The target is UPF0260 protein CW354_12420, from Parvularculaceae.

Target sequence: MTRDKPFWKTKKLSEMTDKEWESLCDGCGRCCIYVLHNEETDEVFETDIACQLFDIAKRRCTDYANRLERVKDCVQLTPDNVGALKWMPPSCAYRRLAEGKGLPKWHPLRTGDKKSVERAGIAVSPDLIPENELEITDDLLEERITRSR

Starting minibinder sequence: GAAAYLAKEEDGYYVVASAQGRFNPVYSFLVQRFRSLEEARRKLREFVERYRALGVPVESSDIEEDPELASLSLRELRRLARRRAQ

Predicted complex (target, then binder):
């Protein structure tokens, strides 16, 4: 063998190391904003409301190591659960690989550049408001819908 | 949490549900009409099973299990489901 293929083409999700698994995140930030999911149609409507732990400017969690303890609704994606999460962004590498697709050509693992997610128009808008500045109600969520996902 | 209710209306059977999933912070909702009770019941079970498999507590009732829900409008059921899902 003269050249190894990348791990996301050769390994099952369950075979990836923790470092390989975490490297699949493209940093888009779209799983850290509030969304409404229609169970009949599978439409997902994004809002402009961000998780309290989400650093809007850097598009990353401010406390990733403890997020599951600090945000009770935050879940660790696993090879076993990601295929059942119909509201994940279609661009998300975890969802794409669970569906048997490859990484998008703009993915940072393919480009070597973390900013390629922004250039592709995939990154969440920085025009967000943290949830802790709002009193979250069902009516507020519907009012702050910004786009279909 | 999640809540899901099956209700009979003049134009069919409705499954009305809400879930706040264990993935930050997704609010799932369902208002779907079925012409047959069997199809509505299948959808109710599918919703309940999916969210329980994700580790989300689910409250549910069929039209025969809670007669007081039969007096609620679809709008009232939607509001109830959202409250119970929180």
């Amino acid at each position: 063998m003269t050249r190894d293929k990348p791990f996301w083409k050769t390994k099952k999700l369950s075979e990836m190391t923790d470092k390989e698994w975490e490297s699949l995140c493209d940093g888009c930030g779209r799983c850290c904003i509030y969304v409404l999911h229609n169970e009949e149609t599978d439409e997902v409507f994004e809002t402009d409301i961000a998780c309290q732990l989400f650093d809007i400017a850097k598009r990353r969690c401010t406390d990733y190591a403890n997020r599951l303890e600090r945000v009770k609704d935050c879940v660790q994606l696993t090879p076993d659960n990601v295929g059942a999460l119909k509201w994940m962004p279609p661009s998300c590498a975890y969802r794409r690989l669970a569906e048997g697709k490859g990484l998008p050509k703009w993915h940072p693992l393919r480009t070597g550049d973390k900013k390629s997610v922004e250039r592709a128009g995939i990154a969440v808008s920085p025009d967000l408001i943290p949830e802790n500045e709002l009193e979250i109600t069902d009516d507020l969520l519907e009012e702050r819908i910004t786009r279909s996902r | 949490g999640a809540a899901a209710y099956l209700a009979k209306e003049e134009d069919g059977y409705y499954v009305v549900a809400s879930a706040q999933g264990r993935f930050n912070p997704v609010y799932s909702f369902l208002v779907q009409r079925f012409r047959s009770l069997e199809e509505a019941r299948r959808k109710l079970r599918e919703f309940v099973e999916r969210y329980r498999a994700l580790g989300v507590p689910v409250e549910s009732s069929d039209i025969e299990e809670d007669p007081e829900l039969a007096s609620l409008s679809l709008r009232e059921l939607r509001r109830l489901a959202r409250r119970r899902a929180q």

All structures and effects described here are computed predictions, not measurements, and real binding may differ.

## Mutant 1: positions 23 and 32

The starting binder is our first template. Changing F to D at position 23 and Q to D at position 32 is predicted to diminish binding. In the template, loop residue F23 rests against target V75, L85 and W87, and strand residue Q32 against target E40. The mutant cannot be placed reliably, plausibly because aspartate suits neither a hydrophobic patch nor an acidic neighbor.

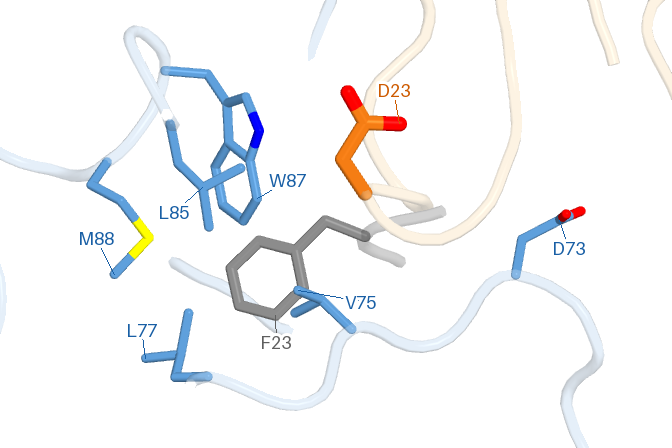
F to D at position 23, with the old side chain gray, the new one orange, and target residues including V75, L85 and W87 blue. Dashes in these pictures mark polar contacts in a single prediction; the text counts only contacts that most of the models share.

## Mutant 2: positions 25 and 32

P to F at position 25, with Q to D at position 32, leaves predicted binding essentially unchanged. F25 keeps the loop's contacts with target Y34 and V35 and adds target C51, V71 and D73, but D32 sits beside the like charge of target E40. These effects may cancel, and the template stays.

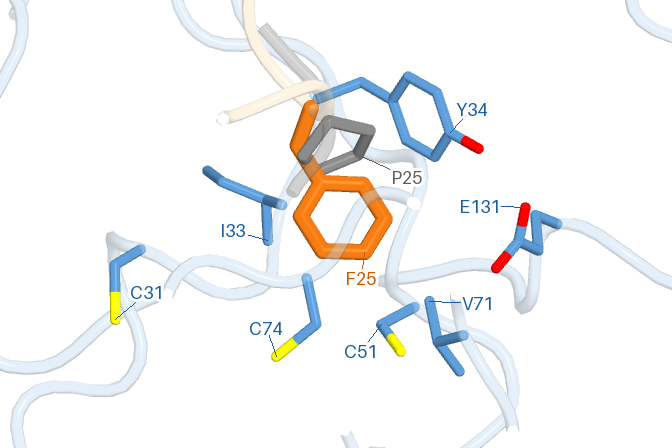
P to F at position 25, with target Y34, C51 and V71.

## Mutant 3: positions 22, 27 and 30

Together, R to L at position 22, Y to T at position 27 and L to N at position 30 are predicted to diminish binding greatly. Template R22 only grazes the target, whereas Y27 lies against target Y34, L36 and L141, and L30 against target E39 and E40. No dependable complex emerges, so blaming the lost strand packing is only an inference.

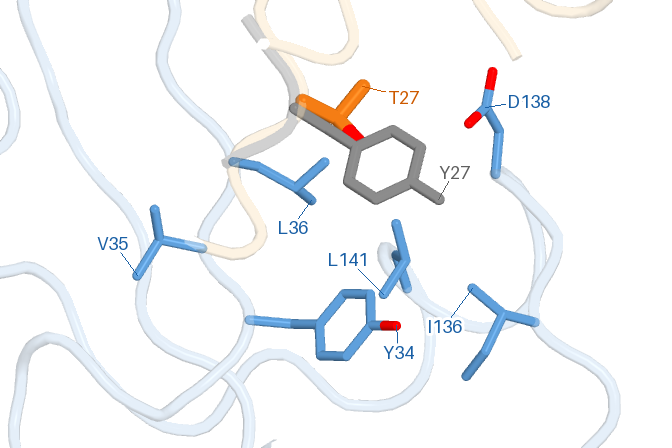
Y to T at position 27, with target Y34, L36 and L141.

## Mutant 4: positions 22 and 51

Pairing R to L at position 22 with Y to Q at position 51 is predicted to diminish binding. Position 22 remains marginal to the interface. On the binder's first helix, Y51 packs and hydrogen bonds with target E39, which the shorter glutamine hardly reaches. That loss is the likelier cause.

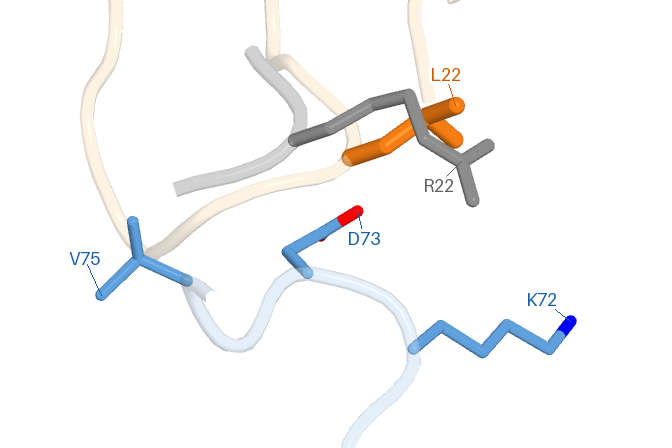
R to L at position 22, with target K72, D73 and V75.

## Mutant 5: positions 26 and 51

This mutant carries V to L at position 26 and Y to R at position 51, and is predicted to diminish binding sharply. Its placement is uncertain. Leucine may fit poorly where the binder's V26 meets target V35 and W87, and arginine, despite its favorable charge, may not replace the tyrosine ring at target E39.

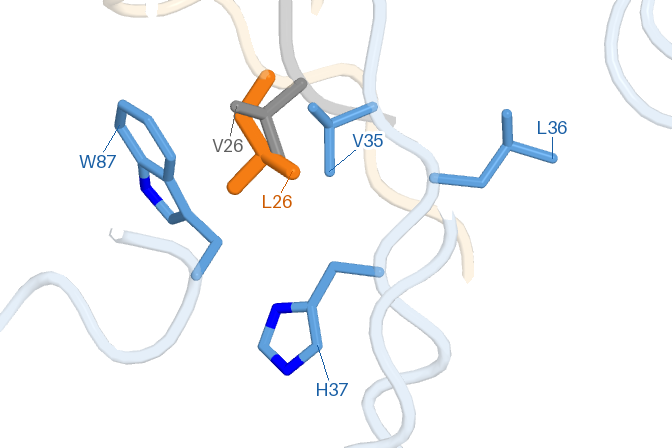
V to L at position 26, with target V35 and W87.

## Mutant 6: positions 21 and 24

G to P at position 21 and N to M at position 24 are predicted to boost binding. Residue 24 keeps its backbone hydrogen bond to target D73, while its packing moves from target C74 to L85 and W87, suitable partners for nonpolar methionine. P21, like the glycine, only brushes target D73 but may stiffen the loop. This mutant becomes the template.

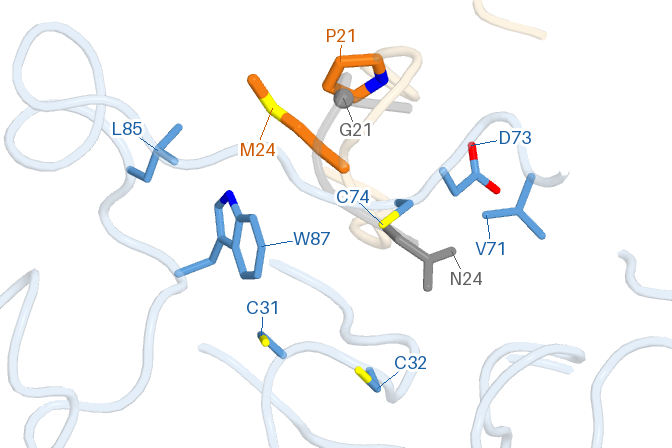
G to P at position 21 and N to M at position 24, with target D73, L85 and W87.

## Mutant 7: positions 25, 50 and 79

Combining P to G at position 25, R to E at position 50 and R to E at position 79 is predicted to boost binding. G25 gives up packing against target Y34 and W87 but keeps its backbone bond to V35, and binder F23 and L54 now reach target W87. Helix residue 50 trades a salt bridge with target E39 for one with K86, while residue 79 has no lasting contact either way.

A resettled loop, the new charge pair or both could be responsible. All three changes enter the template.

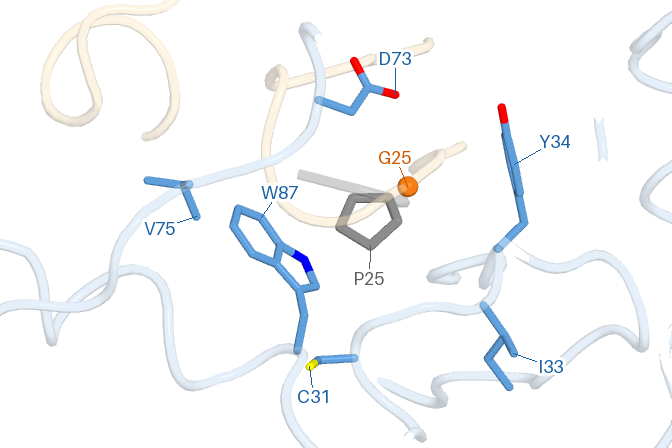
P to G at position 25, with target Y34 and W87.

## Mutant 8: positions 35 and 70

With R to D at position 35 and A to R at position 70, predicted binding stays about the same. These sites, in a loop and the second helix, make no lasting target contact before or after, which may explain their tolerance, although binder M24 loses some packing. Neither change is kept.

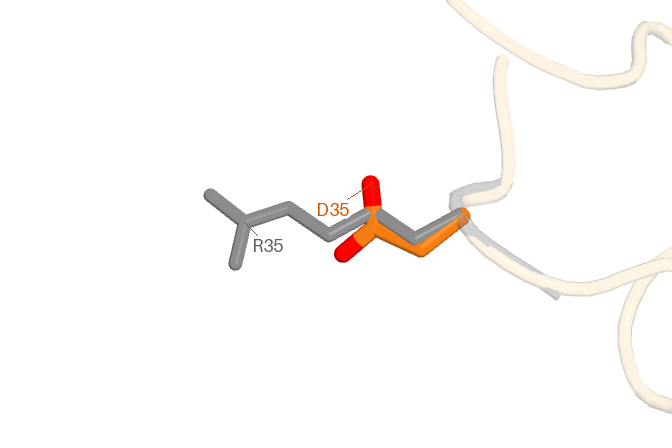
R to D at position 35, with no target residue near enough to draw.

## Mutant 9: positions 27 and 29

Y to W at position 27 plus F to T at position 29 is predicted to diminish binding. Both strand residues keep their backbone hydrogen bonds. However, W27 leaves target Y34 for I136, T137 and D138, and T29 loses the ring's packing against target H37 and N38. Strand pairing seems to need support from well-fitting side chains.

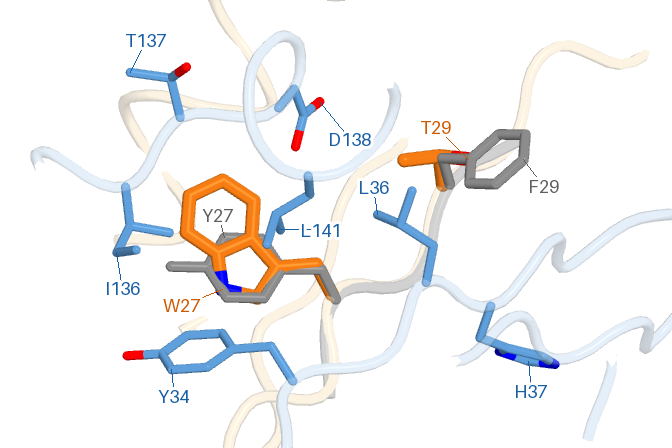
Y to W at position 27 and F to T at position 29, with target Y34, H37, I136 and L141.

## Mutant 10: positions 24, 32 and 78

Here M to G at position 24, Q to E at position 32 and R to V at position 78 are predicted to diminish binding. In the current template, M24 nestles against target C31, V75 and M88, which glycine has no side chain to do. E32 brings a like charge to target E40, and V78 removes the third helix's salt bridge to target E142. Each could contribute.

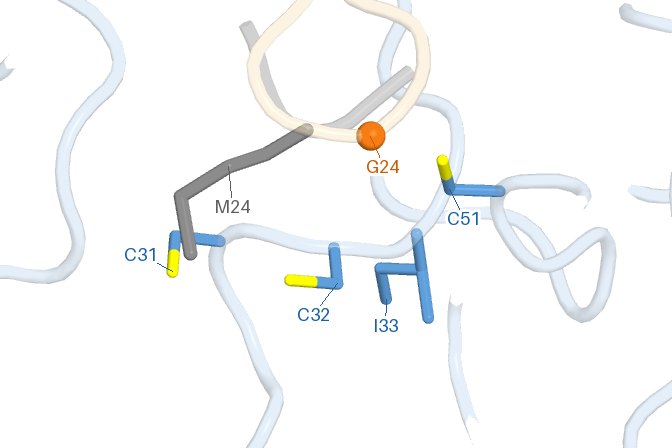
M to G at position 24, with the old binder laid onto the new pose, near target C31 and I33.

## Mutant 11: positions 24 and 28

Changing M to P at position 24 and S to V at position 28 is predicted to diminish binding severely. Proline, which lacks an amide hydrogen, loses the backbone bond to target D73 along with methionine's hydrophobic contacts. V28 reaches target W87 but cannot make serine's hydrogen bond to H37. Binder Y51 and L54 also lose touch with target W87, suggesting a wider disturbance.

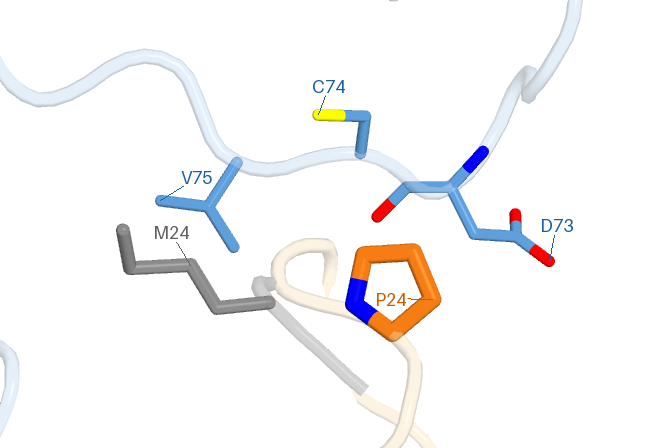
M to P at position 24, with the old binder laid onto the new pose, near target D73, C74 and V75.

## Mutant 12: positions 29 and 32

F to Y at position 29 and Q to K at position 32 are predicted to diminish binding. Y29 adds packing against target L36 and a hydrogen bond to N38, and K32 adds a salt bridge to target E40. These apparently favorable contacts do not explain the result.

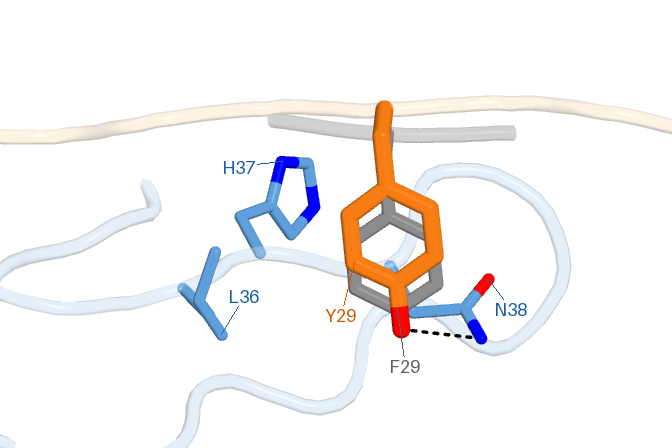
F to Y at position 29, with target L36, H37 and N38.

## Mutant 13: positions 23, 32 and 51

The combination of F to D at position 23, Q to D at position 32 and Y to A at position 51 is predicted to diminish binding greatly. No reliable bound arrangement is found. Template F23 covers target V75, L77 and W87, and Y51 meets target E39 and W87, so removing both rings probably strips away much of the hydrophobic support.

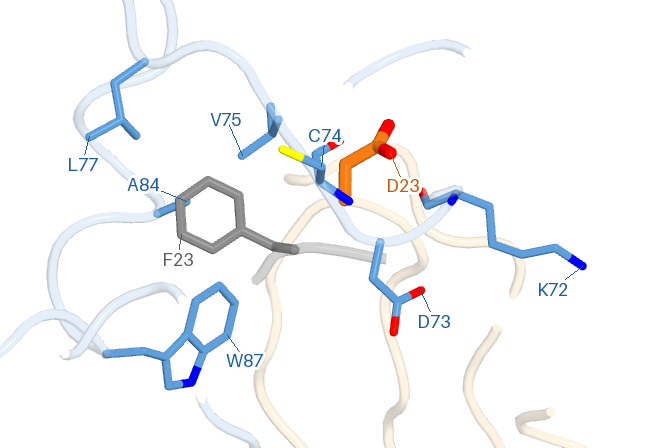
F to D at position 23, with the mutant laid onto the template's pose, near target V75, L77 and W87.

## Mutant 14: positions 24, 25 and 26

Three adjacent changes, M to L at position 24, G to T at position 25 and V to M at position 26, are predicted to diminish binding sharply. L24 meets target W87 instead of C31, V75 and M88. T25 adds hydrogen bonds to the target backbone at C31 and I33, and M26 gains target H37. Meanwhile, binder P21 and F23 lose target W87, and binder E50 loses target K86. The new contacts may come at the cost of the loop's overall fit.

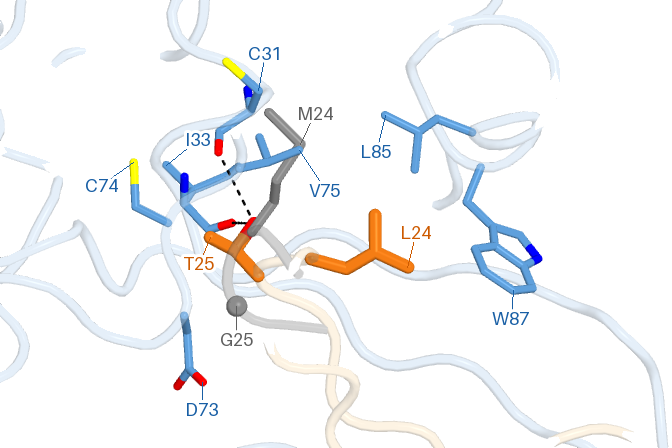
M to L at position 24 and G to T at position 25, with target C31, I33 and W87.

## Mutant 15: positions 24 and 50

M to Q at position 24, with E to R at position 50, is predicted to diminish binding. Glutamine, similar in length to methionine but polar, retains only the backbone bond to target D73. R50 pairs with target E39 again but lies near the positive target K86. Either the lost packing or the charge reversal could matter.

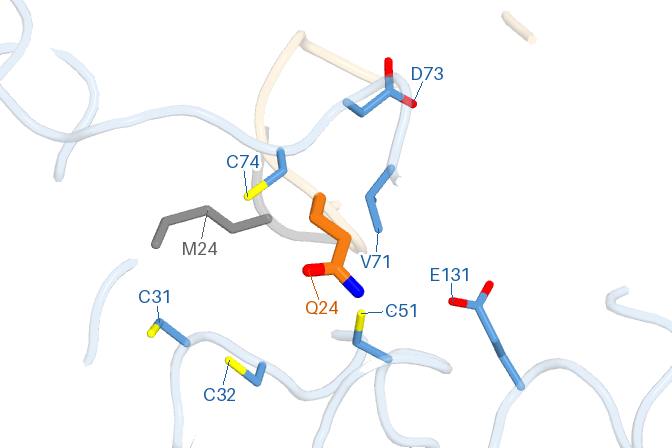
M to Q at position 24, with target C31, D73 and C74.

## Mutant 16: positions 75 and 77

R to E at position 75 and L to I at position 77 are predicted to boost binding. Neither third-helix site holds a target contact before or after, so the effect seems indirect. Binder R82 gains a salt bridge to target D139 and binder L54 meets target G83, perhaps through a small repositioning. Both changes are kept.

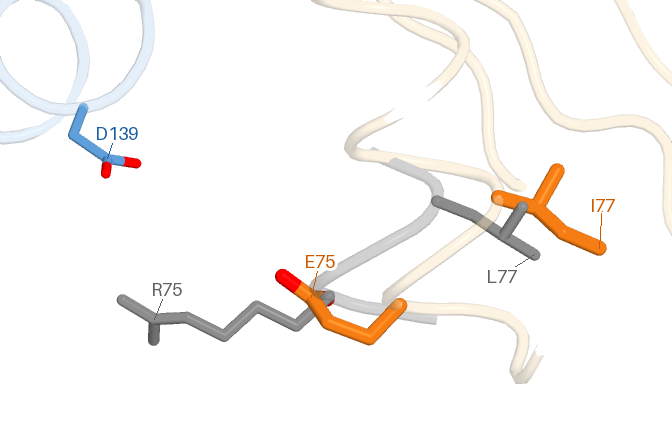
R to E at position 75 and L to I at position 77, with target D139.

## What the target favors

The best design is mutant 16, which includes the changes of mutants 6 and 7. Together they are predicted to boost binding greatly over the start, with a confidently modelled interface.

Final sequence: GAAAYLAKEEDGYYVVASAQPRFMGVYSFLVQRFRSLEEARRKLREFVEEYRALGVPVESSDIEEDPELASLSLEEIRELARRRAQ

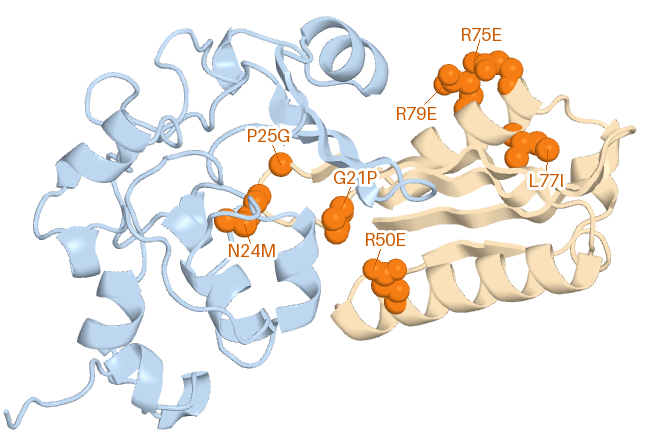
The final complex, with the target pale blue, the binder pale orange and side chains that differ from the start as orange spheres.

The predictions favor a binder whose backbone at positions 25, 27 and 29 pairs with target V35, H37 and E39, supported by a compact V26, aromatic Y27 and F29, and the hydroxyl of S28. In the preceding loop, they favor hydrophobic F23 and M24 against the target surface formed by C31, V75, L77, W87 and M88, with proline at 21 and glycine at 25.

From the binder's helices, Y51 offers a ring and hydroxyl to target E39, L54 covers target W87, and E50 pairs with target K86. Positive side chains at 78 and 82 complement the acidic target patch of D138, D139 and E142.

Every mutant combines changes, so individual preferences remain inferences. The predictions disfavor aspartate at 23, replacing methionine at 24, larger side chains at 26, and removing the rings at 27, 29 or 51. They also give no assurance that a bigger ring or an extra polar contact will help.